Student: The binder covers a surface of strands, loops and a short helical patch on a UTRA domain-containing protein from an unclassified Streptomyces.

The target is: MRAPGAGRPALTSGGGVGAPAVTRTALDGPPALLLDQQDQDAINVDRLIHDPATGARMAHRVLIPMATAADVPTLAEQPDAEIIDLYRQLAEAGLSLSFTEHVTARAPYPDERTALGLSDASPLLITCRVTTDADQGRPLLCEELKVPATTCQLTYPVTPTKPAGKRTARPK

The starting design, a 66-residue minibinder, is: GLGATITVRKLPDGTVFVTITIDPDIEVDATIRIEAFLKDGNIYLKIRIRDDDDPDEEIEVIVRLN

Co-folded model of the target and the binder:
Amino acid sequence: MRAPGAGRPALTSGGGVGAPAVTRTALDGPPALLLDQQDQDAINVDRLIHDPATGARMAHRVLIPMATAADVPTLAEQPDAEIIDLYRQLAEAGLSLSFTEHVTARAPYPDERTALGLSDASPLLITCRVTTDADQGRPLLCEELKVPATTCQLTYPVTPTKPAGKRTARPK
Amino acid sequence: GLGATITVRKLPDGTVFVTITIDPDIEVDATIRIEAFLKDGNIYLKIRIRDDDDPDEEIEVIVRLN
Repeated sequence: MRAPGAGRPALTSGGGVGAPAVTRTALDGPPALLLDQQDQDAINVDRLIHDPATGARMAHRVLIPMATAADVPTLAEQPDAEIIDLYRQLAEAGLSLSFTEHVTARAPYPDERTALGLSDASPLLITCRVTTDADQGRPLLCEELKVPATTCQLTYPVTPTKPAGKRTARPK
Repeated sequence: GLGATITVRKLPDGTVFVTITIDPDIEVDATIRIEAFLKDGNIYLKIRIRDDDDPDEEIEVIVRLN
């Protein structure tokens, strides 16, 4: 199986640093711009993840726009399901999925330094994966991943027919 | 090549993103490696894309973000 989240070792339940936090929030900032849905409501699922291979803490955030949850109501029933299960539910609803990776980096904010165990202002590597309805070009959800740049790089394979690569934080 | 397109775009809030798009019509198994680093007060991305069947064929892109 080539589901996009299947090889994400940082998301295994045994490595988690806390229960997922599910909230409802208005989309803003880069995810809102990437989803083309400014000021719209979304279900927000935050996880802090510990990668035992690198010792890094990472922040993973899933944003499910309410328009998507209206079209595929099972997403709202368990929004804190593993990402591979969310992709499966979208596919079972008849959507053909494509994925686009958007990458940036910046200095961390003070709350990010605290949450991720960072000792200084060294950069965060930030990726946003946008899941899109391939037939209509409509964005469906966004996953934001924040990792410490000084000790980690992201590595993921990409296979034909869709960019279903796995994001993996690895030591430099 | 690898059939990947790398686009640099600046969002209205000033954020610079690098977008990686794989050509859907080309059968390519690839590995993408992305890291960030600080040099002389500036933040950079280094993106390496390697064809898994031909490891000598690798694209490297370095982008200054600020």

How do they fit together?

Tutor: The binder's second strand pairs with the target around E101 and V103, and its third with L154, Y156 and V158. Every structure and binding effect here comes from calculation, not experiment. Each step mutates the template, meaning the best design so far, and is compared with it.

Student: Take F17->V, in the binder's second strand. The phenylalanine rests against the target's P30, L34, H102, V103, T104 and C128.

Tutor: It is predicted to be helpful and becomes the template. Valine only grazes H102, V103 and T104, while binder P12 gains contact with target L33. Perhaps the ring crowds this spot, and a smaller residue well suited to strands lets its neighbours settle.

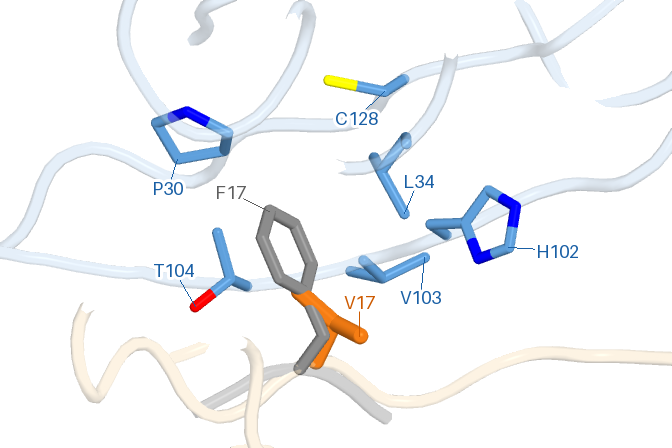
F17->V beside target P30, L34, H102 to T104 and C128, with the old side chain gray, the new one orange and target residues blue. In every panel, a dashed line is a polar contact in that particular model; the discussion ignores those that don't recur across predictions.

Student: What about F37->Y/I43->L? F37 has no lasting target contact, and I43, in the fourth strand, lies against target A105, R106 and P123.

Tutor: The pair is predicted to be harmless, without improving on the template. Y37 stays clear and L43 keeps the same partners, though binder L65 loses target T104. Either aliphatic shape seems to fit.

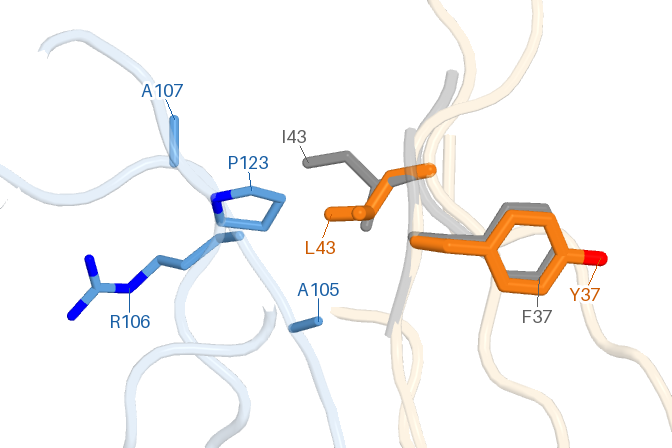
F37->Y/I43->L with target A105, R106, A107 and P123.

Student: And I32->V? This third-strand isoleucine shares backbone hydrogen bonds with target Y156 and leans on Y156 and V158.

Tutor: Predicted affinity is lower. Valine keeps those partners, and binder R33 even gains target T155. Being one carbon shorter, valine probably fills the hydrophobic space less snugly.

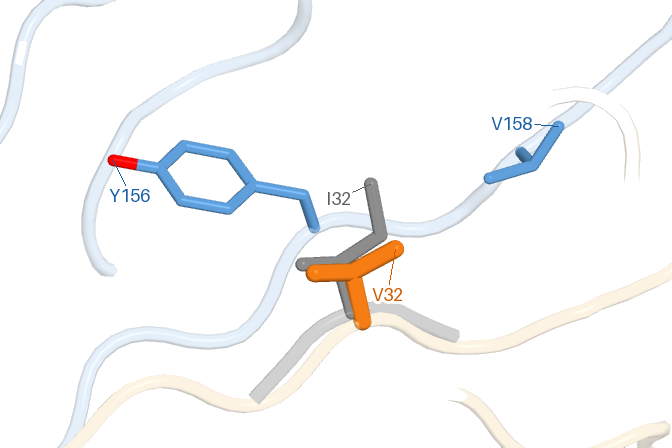
I32->V beside target Y156 and V158.

Student: How does L65->Q fare? The leucine sits in the binder's tail, against target T104 and A105.

Tutor: It ranks about the same and is not kept. Glutamine retains both contacts and hydrogen-bonds to T104 and the backbone of A105. Those bonds may merely repay the cost of taking its amide out of water.

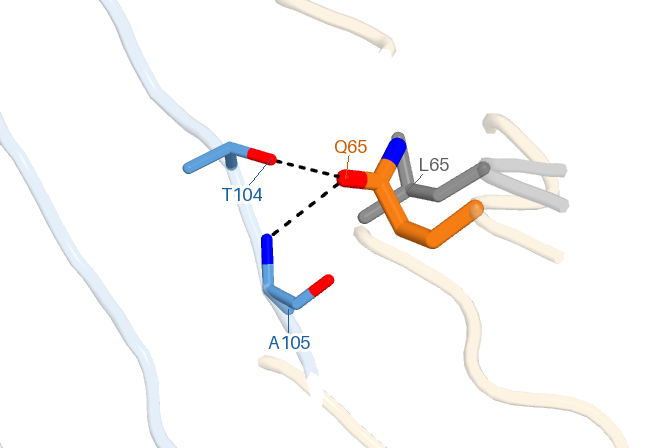
L65->Q beside target T104 and A105.

Student: Consider P24->Y/L38->M. Loop residue P24 brushes target T161, and L38, in the third strand, rests on target P123.

Tutor: They are predicted to be tolerated, and the template stands. Y24 only skims T159, P160 and T161, while M38 still meets P123. The ring apparently finds little to bury against, and methionine can stand in for leucine.

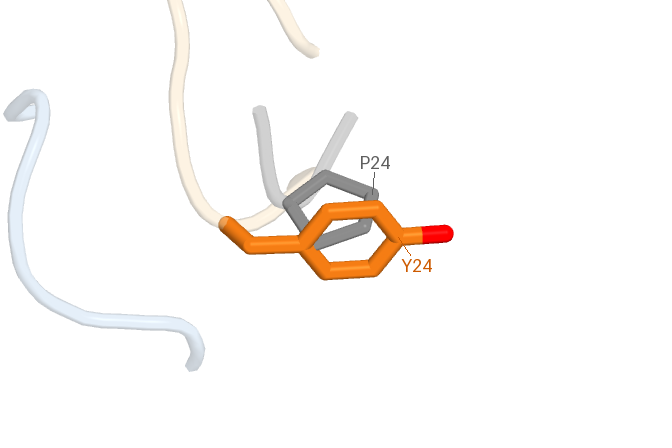
P24->Y, with no target residue near enough to draw.

Student: What of E27->D/R33->L? In the binder's loop, E27 lightly touches target P160, and third-strand R33 lies along target Q153.

Tutor: Predicted affinity is essentially unchanged, so neither is retained. D27 remains just within reach of P160, and the new leucine grazes Q153, L154 and T155. The arginine's charge seems dispensable here.

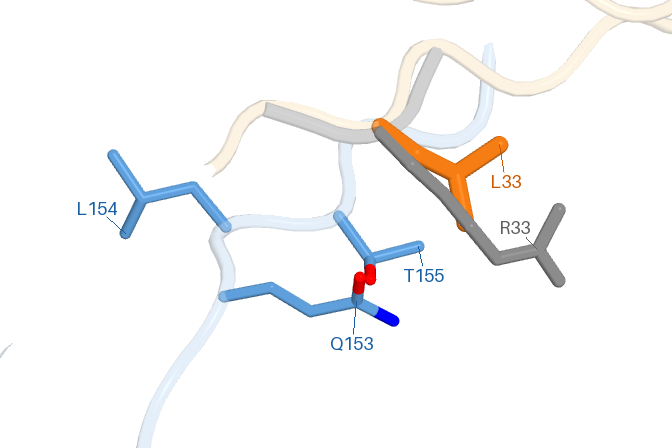
R33->L beside target Q153, L154 and T155.

Student: Now L11->K/V28->Q. First-strand L11 nestles against the target's helical P30, L33 and L34, and loop residue V28 brushes target V158 and P160.

Tutor: This is predicted to be very damaging. The binder shifts, K11 has no stable contact, and Q28 only skims V158. Binder P12 and D13 lose target L33, and binder T15 loses P30. Placing a charge against that hydrophobic patch is the likely cause, though Q28 may contribute.

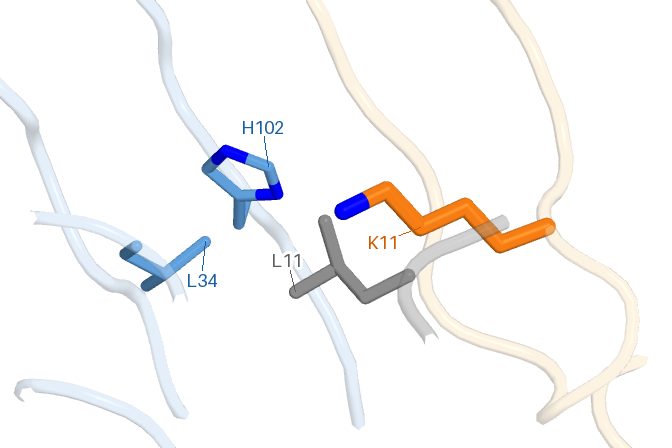
L11->K near target L34 and H102, with the old binder overlaid on the new pose.

Student: What does V28->I do alone, given valine's light touch on target V158 and P160?

Tutor: It ranks level with the template, which stays. Isoleucine touches the same residues just as lightly, so its extra carbon seems to bury little.

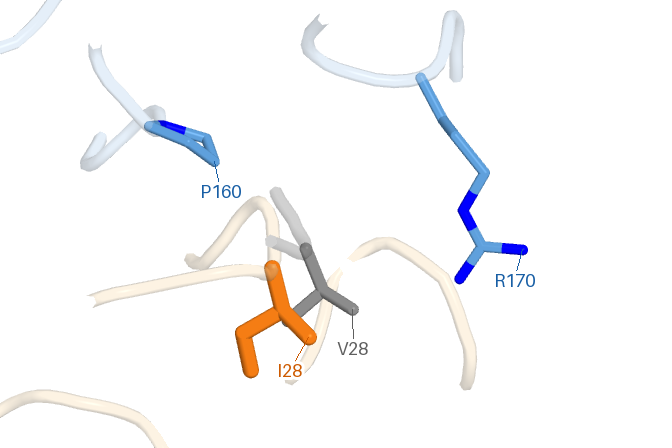
V28->I near target P160 and R170.

Student: And I34->F/A36->L, both in the third strand? I34 contacts target V103 and Y156 and pairs with the backbone of L154, while A36 sits against target L125.

Tutor: That ranks far worse, and no reliable bound arrangement emerges, so there are no new contacts to interpret. Enlarging both side chains may overfill the interface, but neither can be blamed individually.

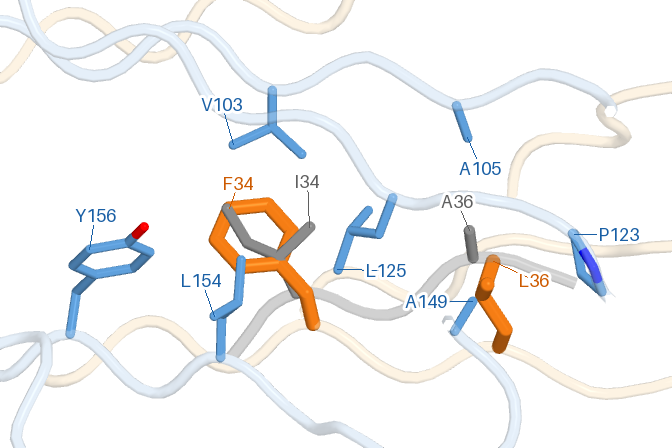
I34->F/A36->L with target V103, A105, P123, L125, A149, L154 and Y156.

Student: What about I34->V, at that same spot against target V103 and Y156?

Tutor: It is predicted to be harmless, though not adopted. Valine loses V103 but keeps Y156 and the backbone bond to L154, which appears to be enough.

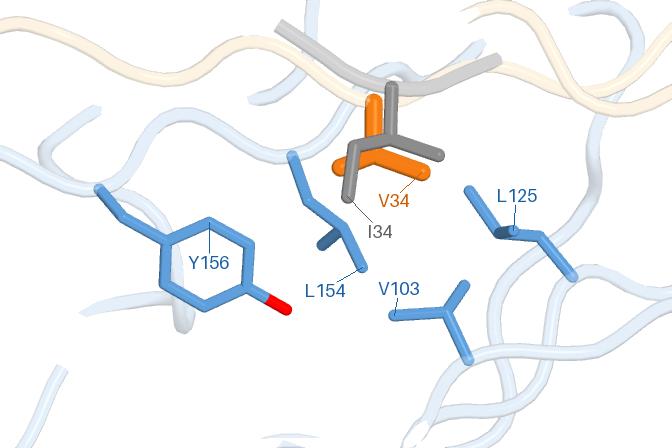
I34->V among target V103, L125, L154 and Y156.

Student: And I34->Y, putting a ring where isoleucine meets those residues?

Tutor: It is predicted to be harmful. Tyrosine keeps the backbone bond and reaches target E101, V103, L125, L154 and Y156, while binder L45 loses target T104. Touching more need not mean fitting better. With valine tolerated and the phenylalanine pair faring badly, this site probably has little room for a ring.

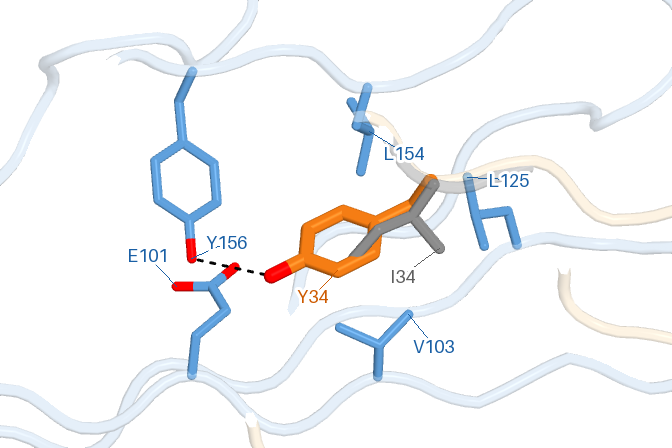
I34->Y among target E101, V103, L125, L154 and Y156.

Student: How about E35->R? This third-strand glutamate lies against target Q153.

Tutor: The charge reversal is predicted to be tolerated, leaving the template as it is. Arginine only brushes L125 and Q153, and neither offers a charge to pair with.

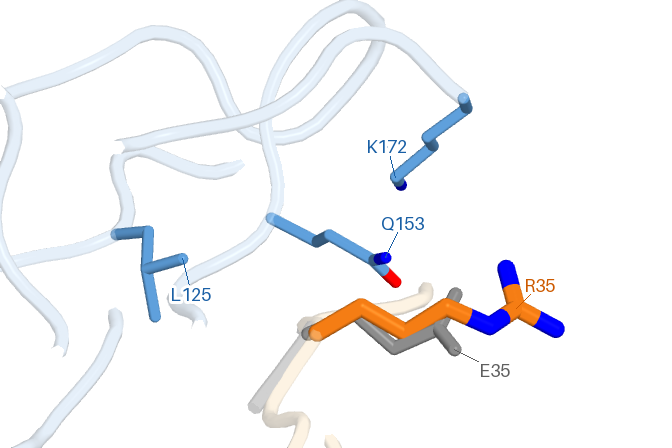
E35->R with target L125, Q153 and K172.

Student: Take D29->P/F37->Y. Loop residue D29 skims target V158, T159 and P160, and F37 has no firm contact.

Tutor: Predicted affinity holds steady, and the template remains. P29 settles against P160 and Y37 grazes P123, but these contacts seem too peripheral to matter.

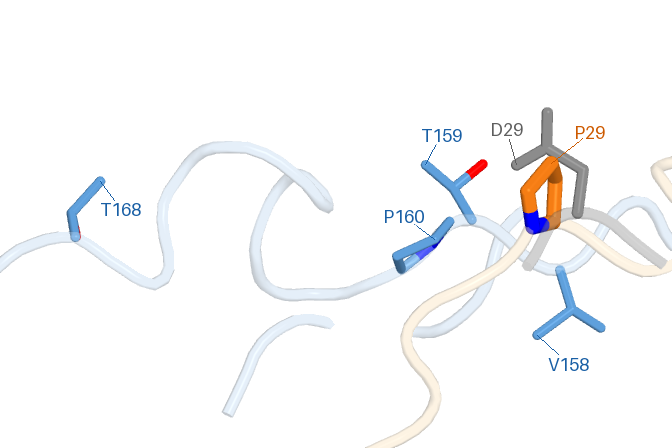
D29->P near target V158, T159, P160 and T168.

Student: What happens with V16->Y? This second-strand valine hydrogen-bonds to target T104 through its backbone.

Tutor: It ranks worse. The bond survives and binder V17 gains contact with T104, so the contacts don't explain the drop. Tyrosine may suit the binder's own fold less well.

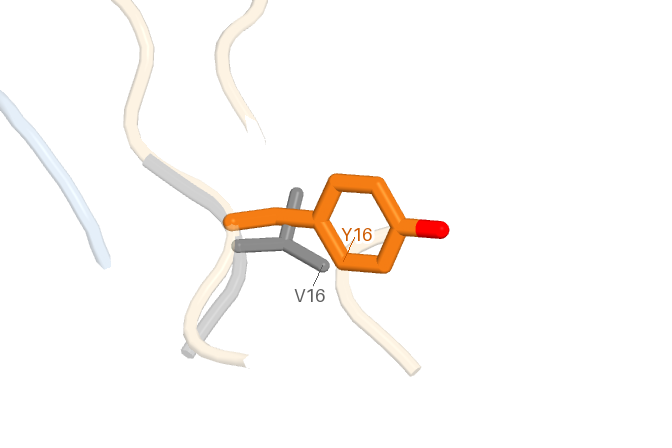
V16->Y, with no target residue within drawing range.

Student: And I26->P/V28->I? Both loop residues make only glancing contact with target V158 and P160.

Tutor: Together they are predicted to be advantageous, and both enter the template. P26 rests on V158 and P160, and I28 on R170. Binder D25 gains a hydrogen bond to target T161 and binder I20 meets Y156, although binder T15 loses P30. Proline may stiffen the loop in a useful shape. V28->I alone makes no difference, which points to proline or the combination.

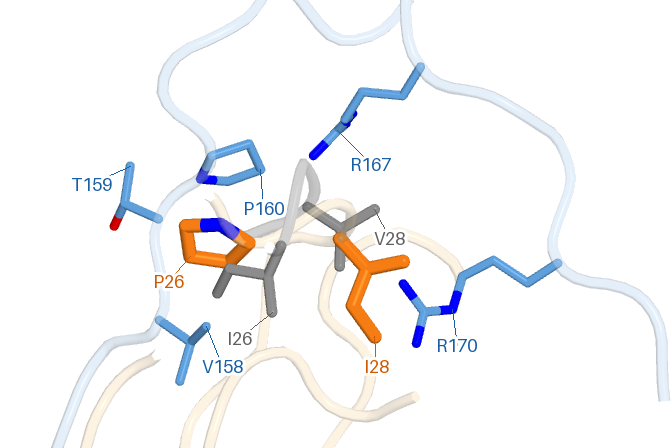
I26->P/V28->I with target V158, T159, P160, R167 and R170.

Student: How does E35->R do on this template, where the glutamate just brushes target L125 and Q153?

Tutor: It again ranks about the same and is left out. Arginine makes the same faint contacts, while binder R48 loses its hydrogen bond to Q153, apparently at little cost.

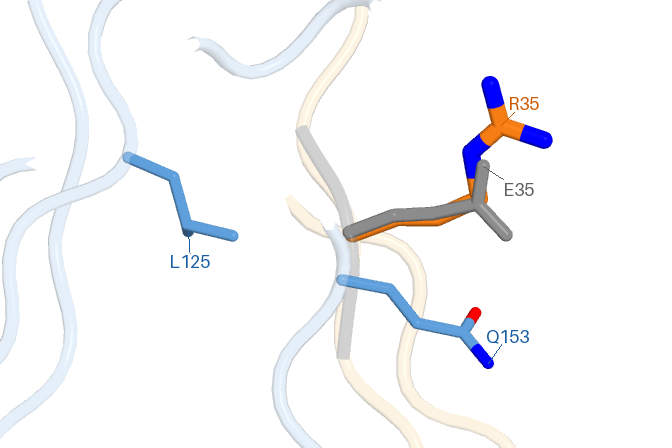
E35->R beside target L125 and Q153.

Student: What about G3->K/V17->T? G3, near the binder's start, grazes target V158, and V17 now rests on target H102.

Tutor: Predicted affinity is lower. K3 has no lasting contact, and T17 only skims H102, V103 and T104. Binder T15 regains P30, but binder I20 loses Y156 and its backbone bond to E101, and D25 loses T161. A hydroxyl may suit position 17 poorly, or replacing glycine may disturb the nearby chain; the pair cannot separate these explanations.

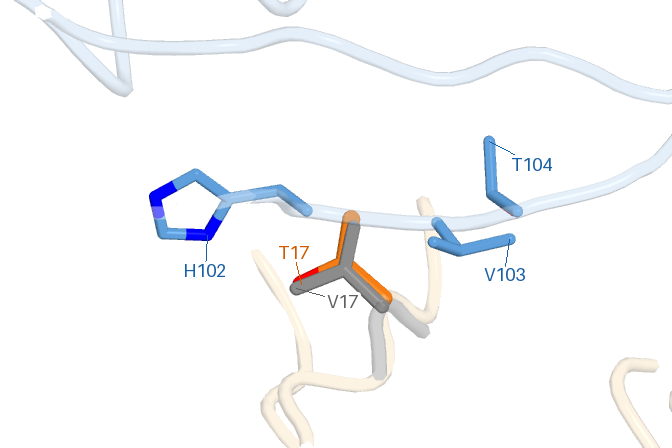
V17->T beside target H102, V103 and T104.

Student: And E35->R/I59->V? E35 lightly touches target L125 and Q153, while fifth-strand I59 has no steady partner on the target.

Tutor: They are predicted to be harmless, with no gain to carry forward. R35 lies against Q153 and V59 stays clear, suggesting that neither position bears much of the interface.

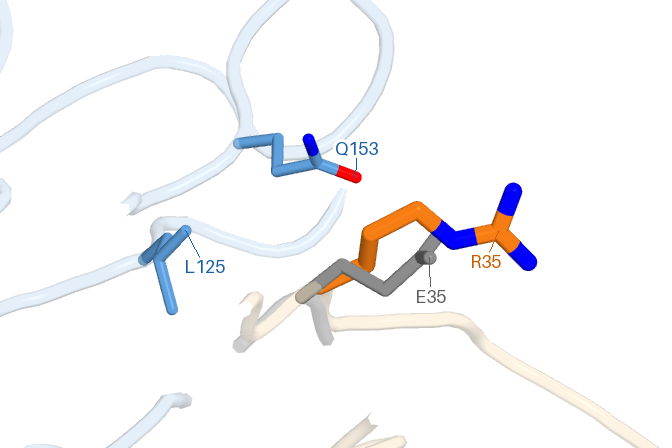
E35->R near target L125 and Q153.

Student: So which design is best overall?

Tutor: The one carrying F17->V/I26->P/V28->I. It ranks far better than the start, and its interface is predicted with confidence.

Its sequence is: GLGATITVRKLPDGTVVVTITIDPDPEIDATIRIEAFLKDGNIYLKIRIRDDDDPDEEIEVIVRLN

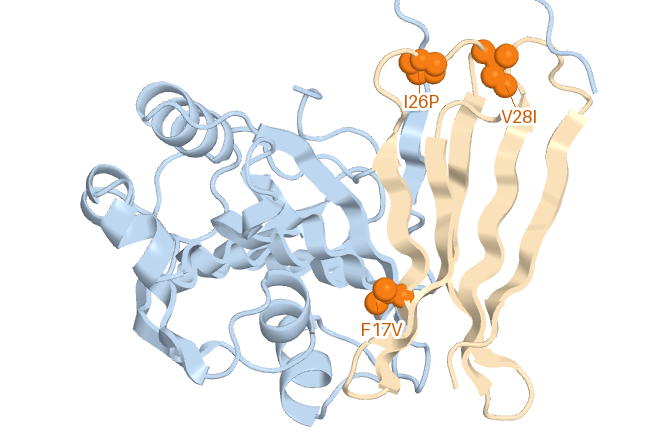
The whole final complex, with the target pale blue, the binder pale orange and the side chains that differ from the start as orange spheres.

Student: What does this target want from a binder?

Tutor: The predictions favor strand pairing on both sides: binder V18 and I20 with target V103 and E101, and binder A30, I32 and I34 with target V158, Y156 and L154. Around that pairing they favor well-fitted aliphatic side chains. That means leucine at binder position 11 for the helical patch, valine over phenylalanine at 17, isoleucine over valine at 32, and either isoleucine or valine at 34.

In the loop, they favor P26 together with I28, in a model where binder D29 and D53 also form salt bridges with target R167. Binder positions 33, 35, 37 and 65 look permissive, and 38 and 43 accept similar hydrophobic residues. The predictions argue against tyrosine at 16 or 34 and against enlarging 34 and 36 together. Less certainly, since each comes with a second mutation, they disfavor a charge at 11 and a polar side chain at 17.